Designing a minibinder against a Moraxella phage antitermination protein Q

The chemical problem at this site is a surface rich in lysine and arginine, mixed with acidic and aromatic side chains and spread over helices and a loop. A binder has to negotiate those charges while finding something nonpolar to rest against. The target is phage antitermination protein Q from Moraxella, possibly just one domain of it.

Target sequence: MNEYKEWGKWVRHDPDRLSAKSSWGLVMRNNVPMGYDNYRMTDERGCQIDAAVASLASYSKVCAHVFVMTYVYGWSRDKIAKEYMTELMYQNTGRKATRFDVKDRLLVAEGYVAGITNIC

Starting binder, 70 residues: MKKYKNWTLEEKVEYQIGDLKHYVANGETAEDFFAELKEDLKDDKELLSAVAQEAAKDPDYAEGVKKVMQ

This is the structural model for those sequences.
Amino acid sequence: MNEYKEWGKWVRHDPDRLSAKSSWGLVMRNNVPMGYDNYRMTDERGCQIDAAVASLASYSKVCAHVFVMTYVYGWSRDKIAKEYMTELMYQNTGRKATRFDVKDRLLVAEGYVAGITNIC
Amino acid sequence: MKKYKNWTLEEKVEYQIGDLKHYVANGETAEDFFAELKEDLKDDKELLSAVAQEAAKDPDYAEGVKKVMQ
């Protein structure tokens, strides 16, 4: 059902499928939890989603990170909030990130990726 | 600020209560928050119990806590 969960499985089969060239992309790729679950994702569709995520990274690095952590790493909203977003938000705003802050970034990321990969 | 692994129990409880407040302030329910928290903390019953105890002190959250933590 969830295409992005299938994309996550597709990436976990081969972390080099996460093609970002920047230092953030190298870190993300090196932390992919390899696994061999069955997936329903063609290589063409997988590459389209990867390209959209790379584009998202140029628009909002945080939204791209949250998308990858959710679908490729399988992190919960709580884990992303407390271990990734809180340090970033605390430095800029003085408050810790919450599950809702993560949900908000994920919705932006999903809309962005869908807009690019499903251009009607 | 320090990494999550170095937070005290008190700091972790305070964090989750702040998260709960923000979650409900944005139109979600305490019941849904605790359903998610119960899964997130399935391997940390001490923290889960401590957060539930603290949240139950506020009548705005007590019913949602009770429904999930039964």
């Amino acid at each position: 059902m969830n295409e992005y969960k299938e994309w996550g499985k597709w990436v976990r089969h081969d972390p080099d499928r996460l093609s970002a060239k920047s230092s953030w992309g190298l870190v993300m790729r090196n932390n992919v939890p390899m696994g061999y679950d069955n997936y329903r994702m063609t290589d063409e569709r997988g590459c389209q989603i990867d390209a959209a995520v790379a584009s998202l990274a140029s628009y909002s690095k945080v939204c791209a990170h949250v998308f990858v952590m959710t679908y490729v790493y399988g992190w919960s909203r709580d884990k992303i909030a407390k271990e990734y977003m809180t340090e970033l938000m605390y430095q800029n705003t003085g408050r810790k990130a919450t599950r809702f802050d993560v949900k908000d970034r994920l919705l932006v990321a999903e809309g962005y990726v869908a807009g690019i990969t499903n251009i009607c | 600020m320090k990494k999550y692994k170095n937070w005290t129990l008190e700091e972790k409880v305070e964090y989750q209560i702040g998260d709960l407040k923000h979650y409900v302030a944005n139109g979600e329910t305490a019941e849904d928050f605790f359903a998610e928290l119960k899964e997130d903390l399935k391997d940390d019953k001490e923290l889960l119990s401590a957060v539930a105890q603290e949240a139950a002190k506020d009548p705005d959250y007590a019913e949602g806590v009770k429904k999930v933590m039964q």

The binder meets the target through its N-terminal loop, its first two helices and the loop between them. Every structure and binding outcome here comes from computation, and none has been measured. Each round makes one edit to the current lead, the best design so far, and is judged against it.

Round 1. Arginine goes in place of Met1, which sits in the binder's N-terminal loop and rests against the target's Thr86, Tyr90 and Lys96. The edit is predicted to weaken binding and is dropped. The variant has no reliable docked position, so its contacts cannot be read. A reasonable inference is that a long cationic side chain is unwelcome beside Lys96.

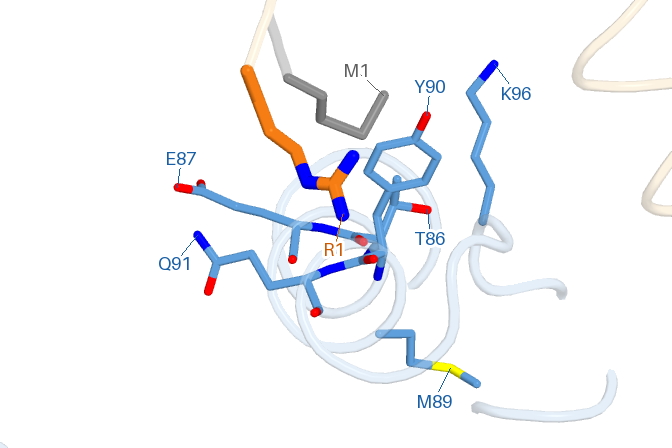
Arginine in place of Met1, overlaid on the earlier pose near target Thr86, Tyr90 and Lys96, with the old side chain gray, the new one orange and target residues blue. Only one of the repeated predictions is pictured each time, with dashes for its possible hydrogen bonds; the text counts only contacts that most of the models share.

Round 2. Lysine goes in place of Leu37, a helix 2 residue that only grazes the target's Arg99. The modelled interface deteriorates sharply, and the leucine stays. No convincing complex emerges. The lysine may bring positive charge too close to Arg99, or the leucine may be needed to hold the binder's own helices together.

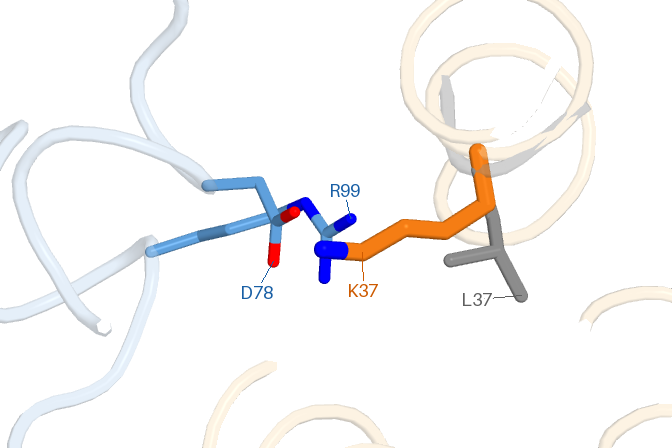
Lysine in place of Leu37, overlaid on the earlier pose near target Asp78 and Arg99.

Round 3. Methionine goes in place of Asp19 in helix 1. The aspartate lies against the target's Thr98 and Arg99, makes a salt bridge with Arg99 and hydrogen bonds to its backbone, though it also sits near the like-charged Asp78. This is expected to reduce affinity and is not kept. The docking becomes uncertain, perhaps because a long nonpolar side chain fits badly in so close and polar a spot.

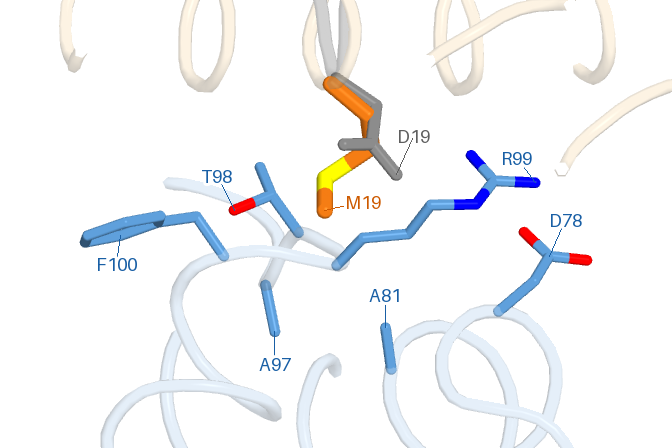
Methionine in place of Asp19, overlaid on the earlier pose near target Asp78, Thr98 and Arg99.

Round 4. Aspartate goes in place of Phe33, whose ring projects from helix 2 and lies against the target's Arg99. The edit is predicted to destabilize the complex severely, so it is discarded. No trustworthy binding mode is found. An acid near an arginine sounds attractive, but the ring probably supplies a broad surface for Arg99, and packing within the binder, that a short carboxylate cannot replace.

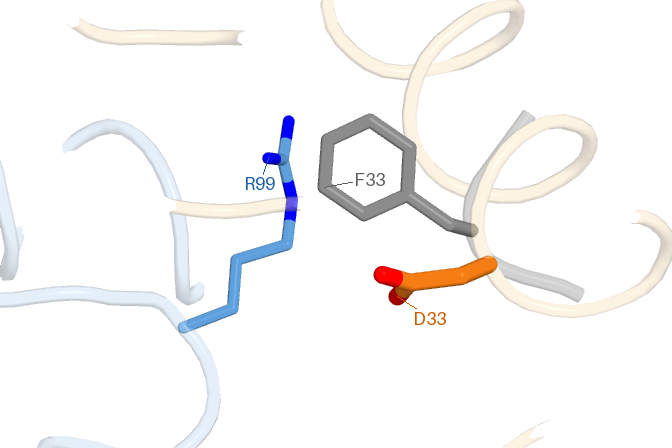
Aspartate in place of Phe33, overlaid on the earlier pose near target Arg99.

Round 5. Arginine goes in place of His22 in helix 1. The histidine hydrogen bonds to the target's Thr98 and touches both Thr98 and Phe100. Predicted binding weakens, and the starting design remains the current lead. The variant's placement is too uncertain to assign contacts. A compact ring may suit this spot better than a long, flexible chain, especially a positive one with the target's Arg95 nearby.

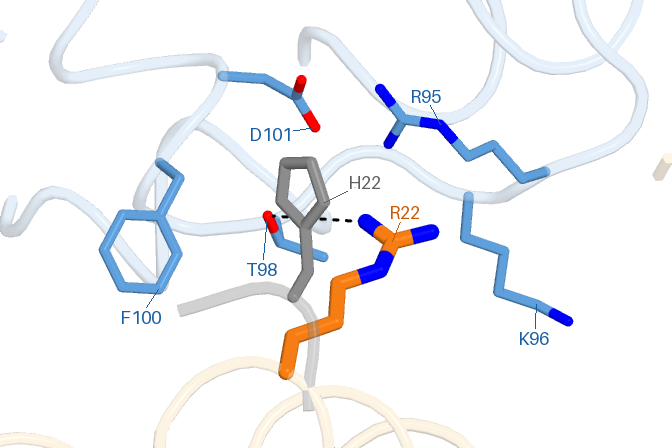
Arginine in place of His22, with target Arg95, Thr98, Phe100 and Asp101.

Round 6. Phenylalanine goes in place of Leu9, a helix 1 residue with no persistent contact to the target. The modelled interface improves, and this variant becomes the current lead. Phe9 makes no steady contact either, but farther along the helix the binder's Tyr23 now touches the target's Phe100. The larger side chain might adjust how the helix sits, though the contacts do not explain how.

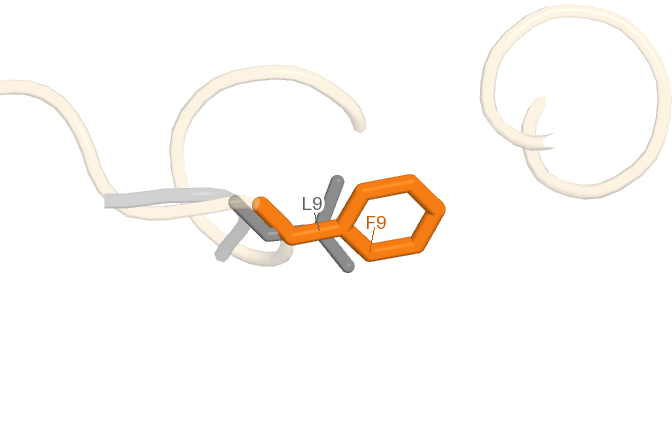
Phenylalanine in place of Leu9, with no target residue close enough to draw.

Round 7. Glutamine goes in place of His22, the ring that hydrogen bonds to the target's Thr98 and lies against Thr98 and Phe100. A large drop in affinity is expected, so histidine is retained. Gln22 keeps the Thr98 contacts, hydrogen bond included, but no longer touches Phe100, and the binder's Tyr23 loses its packing on Arg99 and Phe100. The hydrogen bond alone seems insufficient, with the ring helping to organize an aromatic cluster.

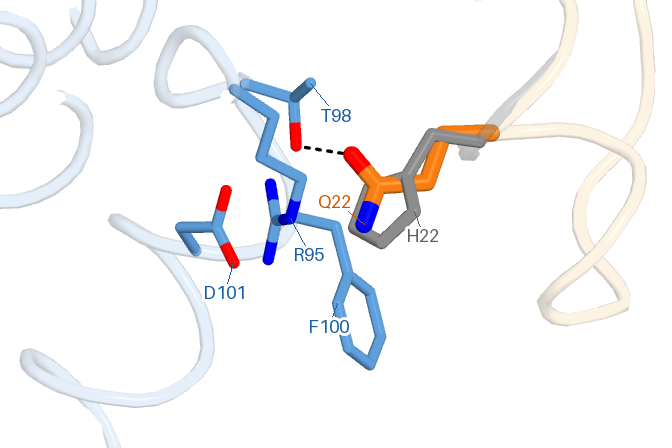
Glutamine in place of His22, with target Arg95, Thr98, Phe100 and Asp101.

Round 8. Asparagine goes in place of Asp40 in helix 2, which forms a salt bridge with the target's Arg99 while lying close to its Asp78. The edit is predicted to weaken binding greatly and is set aside. The model no longer settles on a dependable complex. Since asparagine is nearly the same shape but neutral, the attraction to Arg99 probably outweighs any repulsion from Asp78.

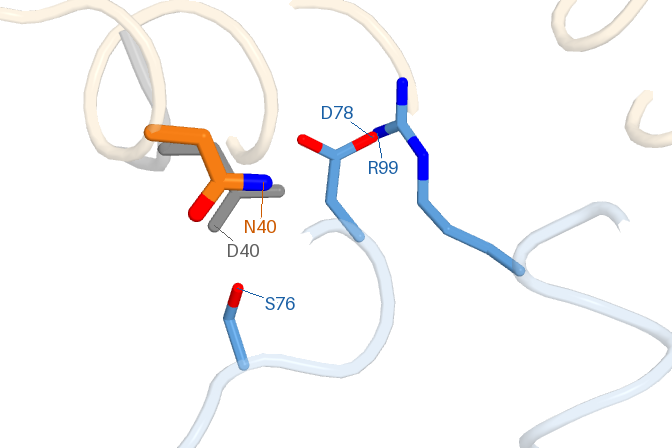
Asparagine in place of Asp40, with target Ser76, Asp78 and Arg99.

Round 9. Serine goes in place of Asn26, which leans on the target's Phe100 from the end of helix 1. The modelled interface deteriorates badly, and Asn26 stays. The variant cannot be placed on the target with confidence. Serine may be too short to cover Phe100, or may shape the end of the helix differently, but the old contact alone hardly accounts for so large an effect.

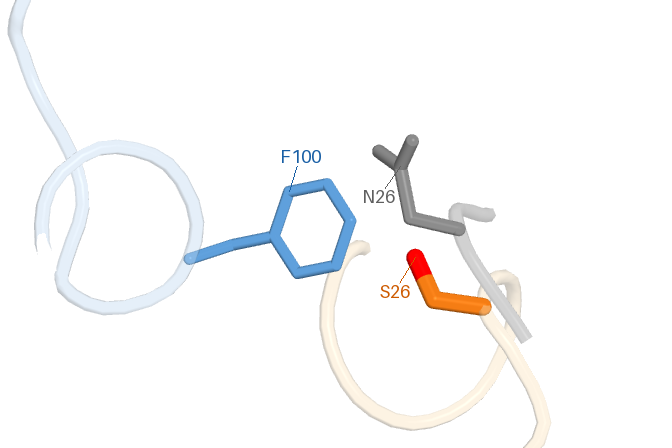
Serine in place of Asn26, with target Phe100.

Round 10. Serine goes in place of Asp19, which touches the target's Thr98, pairs with Arg99 through both side chain and backbone, and sits near Asp78. Predicted affinity is essentially unchanged, and the current lead stands. Ser19 touches only Thr98. The binder also loses the Gln16 hydrogen bond to Arg99 and the packing of Glu36 against it. Relief of the repulsion from Asp78 may offset these losses. Together with the methionine result, this suggests that small size or polarity matters more here than charge.

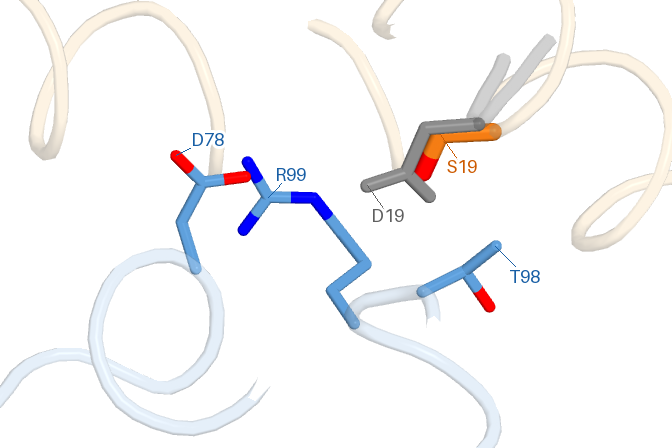
Serine in place of Asp19, with target Asp78, Thr98 and Arg99.

Round 11. Phenylalanine goes in place of Tyr15 in helix 1. The tyrosine lies against the target's Lys82 and Lys96 and hydrogen bonds to the backbone of Ala97. This is predicted to destabilize the complex substantially and is not carried forward. No well-defined docking survives. Only the hydroxyl has been removed, so its bond to the target's loop is likely an important anchor.

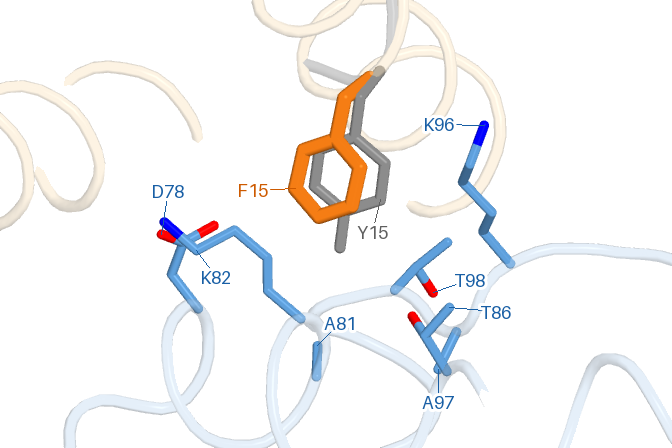
Phenylalanine in place of Tyr15, overlaid on the earlier pose near target Lys82, Lys96 and Ala97.

Round 12. Tyrosine goes in place of Leu41, a helix 2 residue that makes no lasting contact with the target. The edit is predicted to strengthen binding and joins Phe9 in the current lead. Tyr41 rests against the target's Asp78 and hydrogen bonds to both Asp78 and Lys82, while the binder's Gln16 loses its bond to Arg99. Tyrosine apparently spans a gap that leucine cannot, and its hydroxyl, able to donate and accept hydrogen bonds, suits an acid and a base side by side.

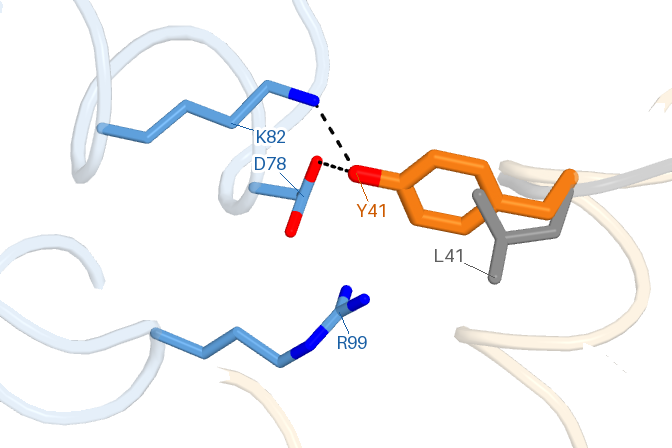
Tyrosine in place of Leu41, with target Asp78, Lys82 and Arg99.

Round 13. Threonine goes in place of Met1, the loop residue lying across the target's Thr86, Tyr90 and Lys96. The modelled interface comes out about level, so methionine remains. Thr1 touches only Tyr90, and a salt bridge from the binder's Lys3 to the target's Glu87 disappears. These peripheral contacts seem to contribute little, which suggests that the trouble with arginine lies in its charge or bulk.

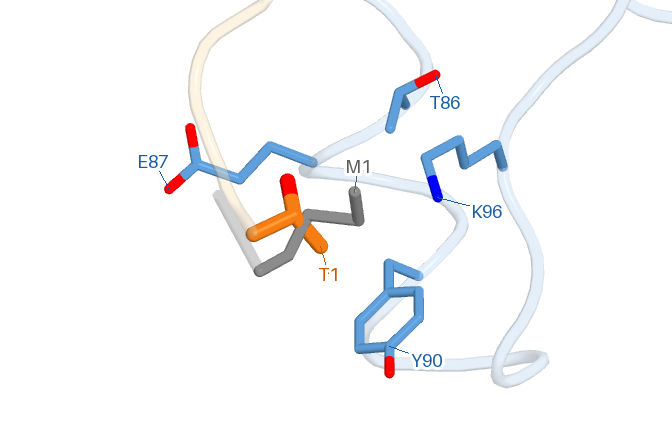
Threonine in place of Met1, with target Thr86, Glu87, Tyr90 and Lys96.

Round 14. Glutamine goes in place of His22, this time with Tyr41 present. The histidine still hydrogen bonds to the target's Thr98 and contacts Thr98 and Phe100. The edit is expected to reduce affinity steeply and is rejected. Gln22 holds on to Thr98, but position 22, Tyr23 and Glu28 of the binder all lose touch with Phe100. New contacts from Lys3 to the target's Glu87 and from Gln16 to Arg99 do not compensate. In both backgrounds, the likely cost is uncovering Phe100.

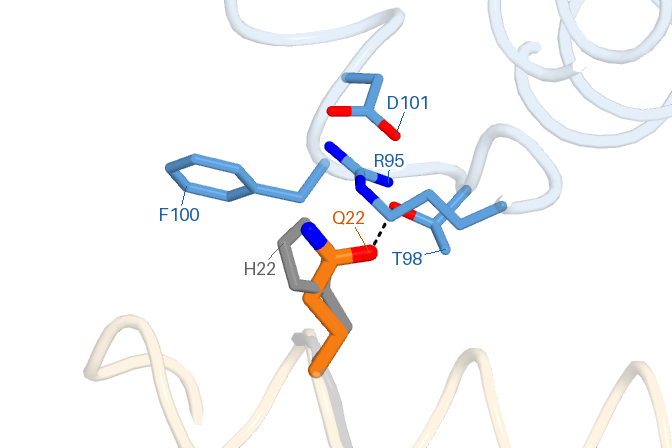
Glutamine in place of His22 in the Tyr41 design, with target Arg95, Thr98, Phe100 and Asp101.

Round 15. Tryptophan goes in place of Tyr23, the helix 1 ring resting on the target's Arg99 and Phe100. This is expected to enhance affinity, and the current lead now carries Phe9, Trp23 and Tyr41. Trp23 keeps the old contacts and also reaches the target's Lys103, while the binder's Gln16 regains its hydrogen bond to Arg99. The broader indole plausibly covers more of this patch, since it suits both an aromatic neighbor and long cationic side chains.

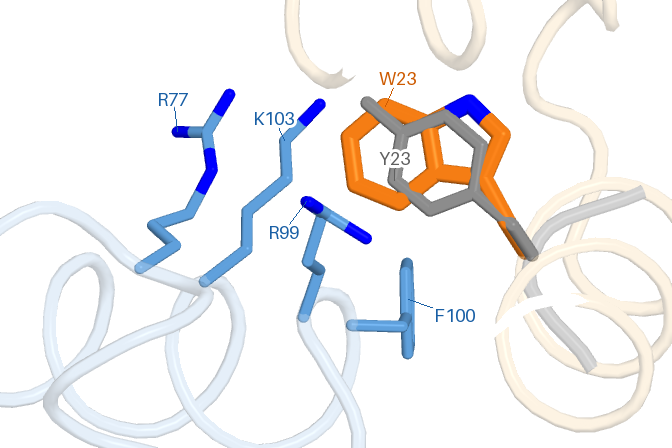
Tryptophan in place of Tyr23, with target Arg77, Arg99, Phe100 and Lys103.

Round 16. Alanine goes in place of Asp40, the helix 2 acid paired with the target's Arg99 and close to Asp78. The complex is predicted to be strongly destabilized, and the aspartate is kept. Ala40 makes no steady target contact, and a new hydrogen bond from the backbone of the binder's Phe33 to Arg99 does not make up the loss. Asparagine and alanine both remove the charge, which points to the salt bridge as the key feature.

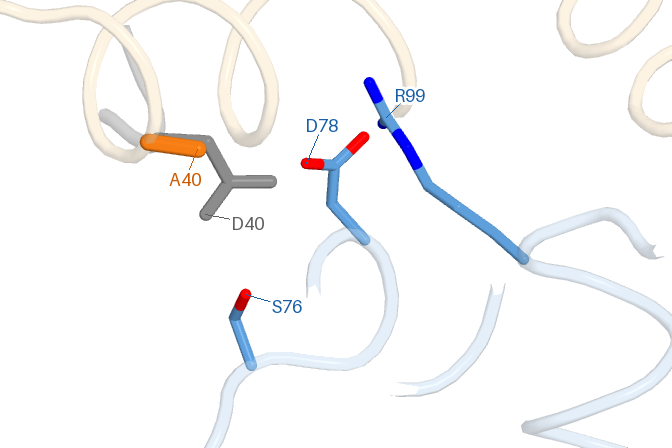
Alanine in place of Asp40, with target Ser76, Asp78 and Arg99.

Round 17. Aspartate goes in place of Glu28, in the loop between helices 1 and 2. The glutamate forms a salt bridge with the target's Lys103 and brushes Phe100. The edit is predicted to weaken binding, so Glu28 stays. Asp28 preserves the salt bridge but no longer touches Phe100. Glutamate's extra methylene probably lets it serve both partners at once.

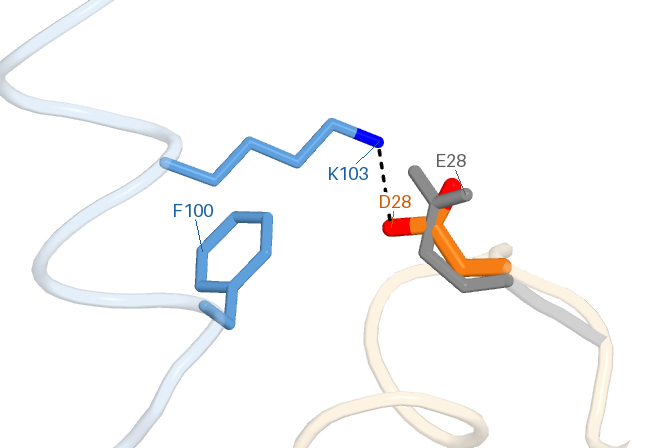
Aspartate in place of Glu28, with target Phe100 and Lys103.

The best design overall comes from round 15, with phenylalanine in place of Leu9, tryptophan in place of Tyr23 and tyrosine in place of Leu41. It is predicted to bind far better than the start, and its interface is modelled with confidence.

Final binder: MKKYKNWTFEEKVEYQIGDLKHWVANGETAEDFFAELKEDYKDDKELLSAVAQEAAKDPDYAEGVKKVMQ

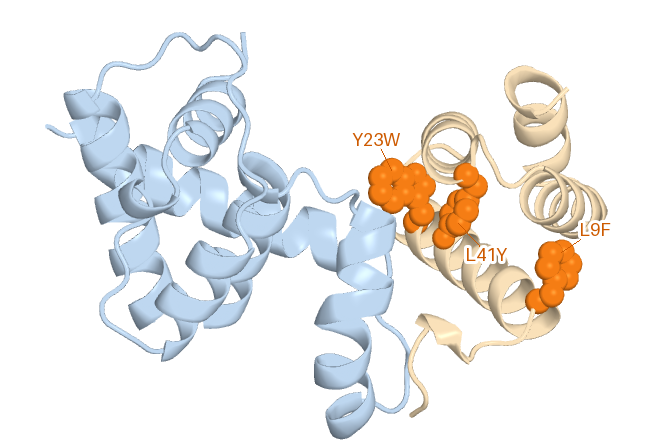
The whole final complex, with the target pale blue, the binder pale orange and the side chains that differ from the start as orange spheres.

The predictions favor a binder built around the target's Arg99 and Phe100. Arg99 is best met by a negative charge at binder position 40 and aromatic surfaces at 23 and 33, with Gln16, Asp19 and Glu36 also in contact. Phe100 is best kept covered by histidine at 22, tryptophan at 23, asparagine at 26 and a glutamate at 28 that also pairs with Lys103. Tyrosines are favored where a hydroxyl finds partners: at 15 for the target's Ala97 backbone, and at 41 for its Asp78 and Lys82. Phenylalanine at 9 helps in the models, apparently indirectly.

There is some latitude at binder positions 1 and 19, where threonine and serine, respectively, are tolerated. The predictions argue against positive charge at 1, 22 or 37, a long nonpolar chain at 19, neutralizing 40, removing the hydroxyl at 15, giving up the rings at 22 or 33, and shortening 26 or 28. Around Phe100 especially, keeping a hydrogen bond or salt bridge does not appear to be enough if the neighboring packing is lost.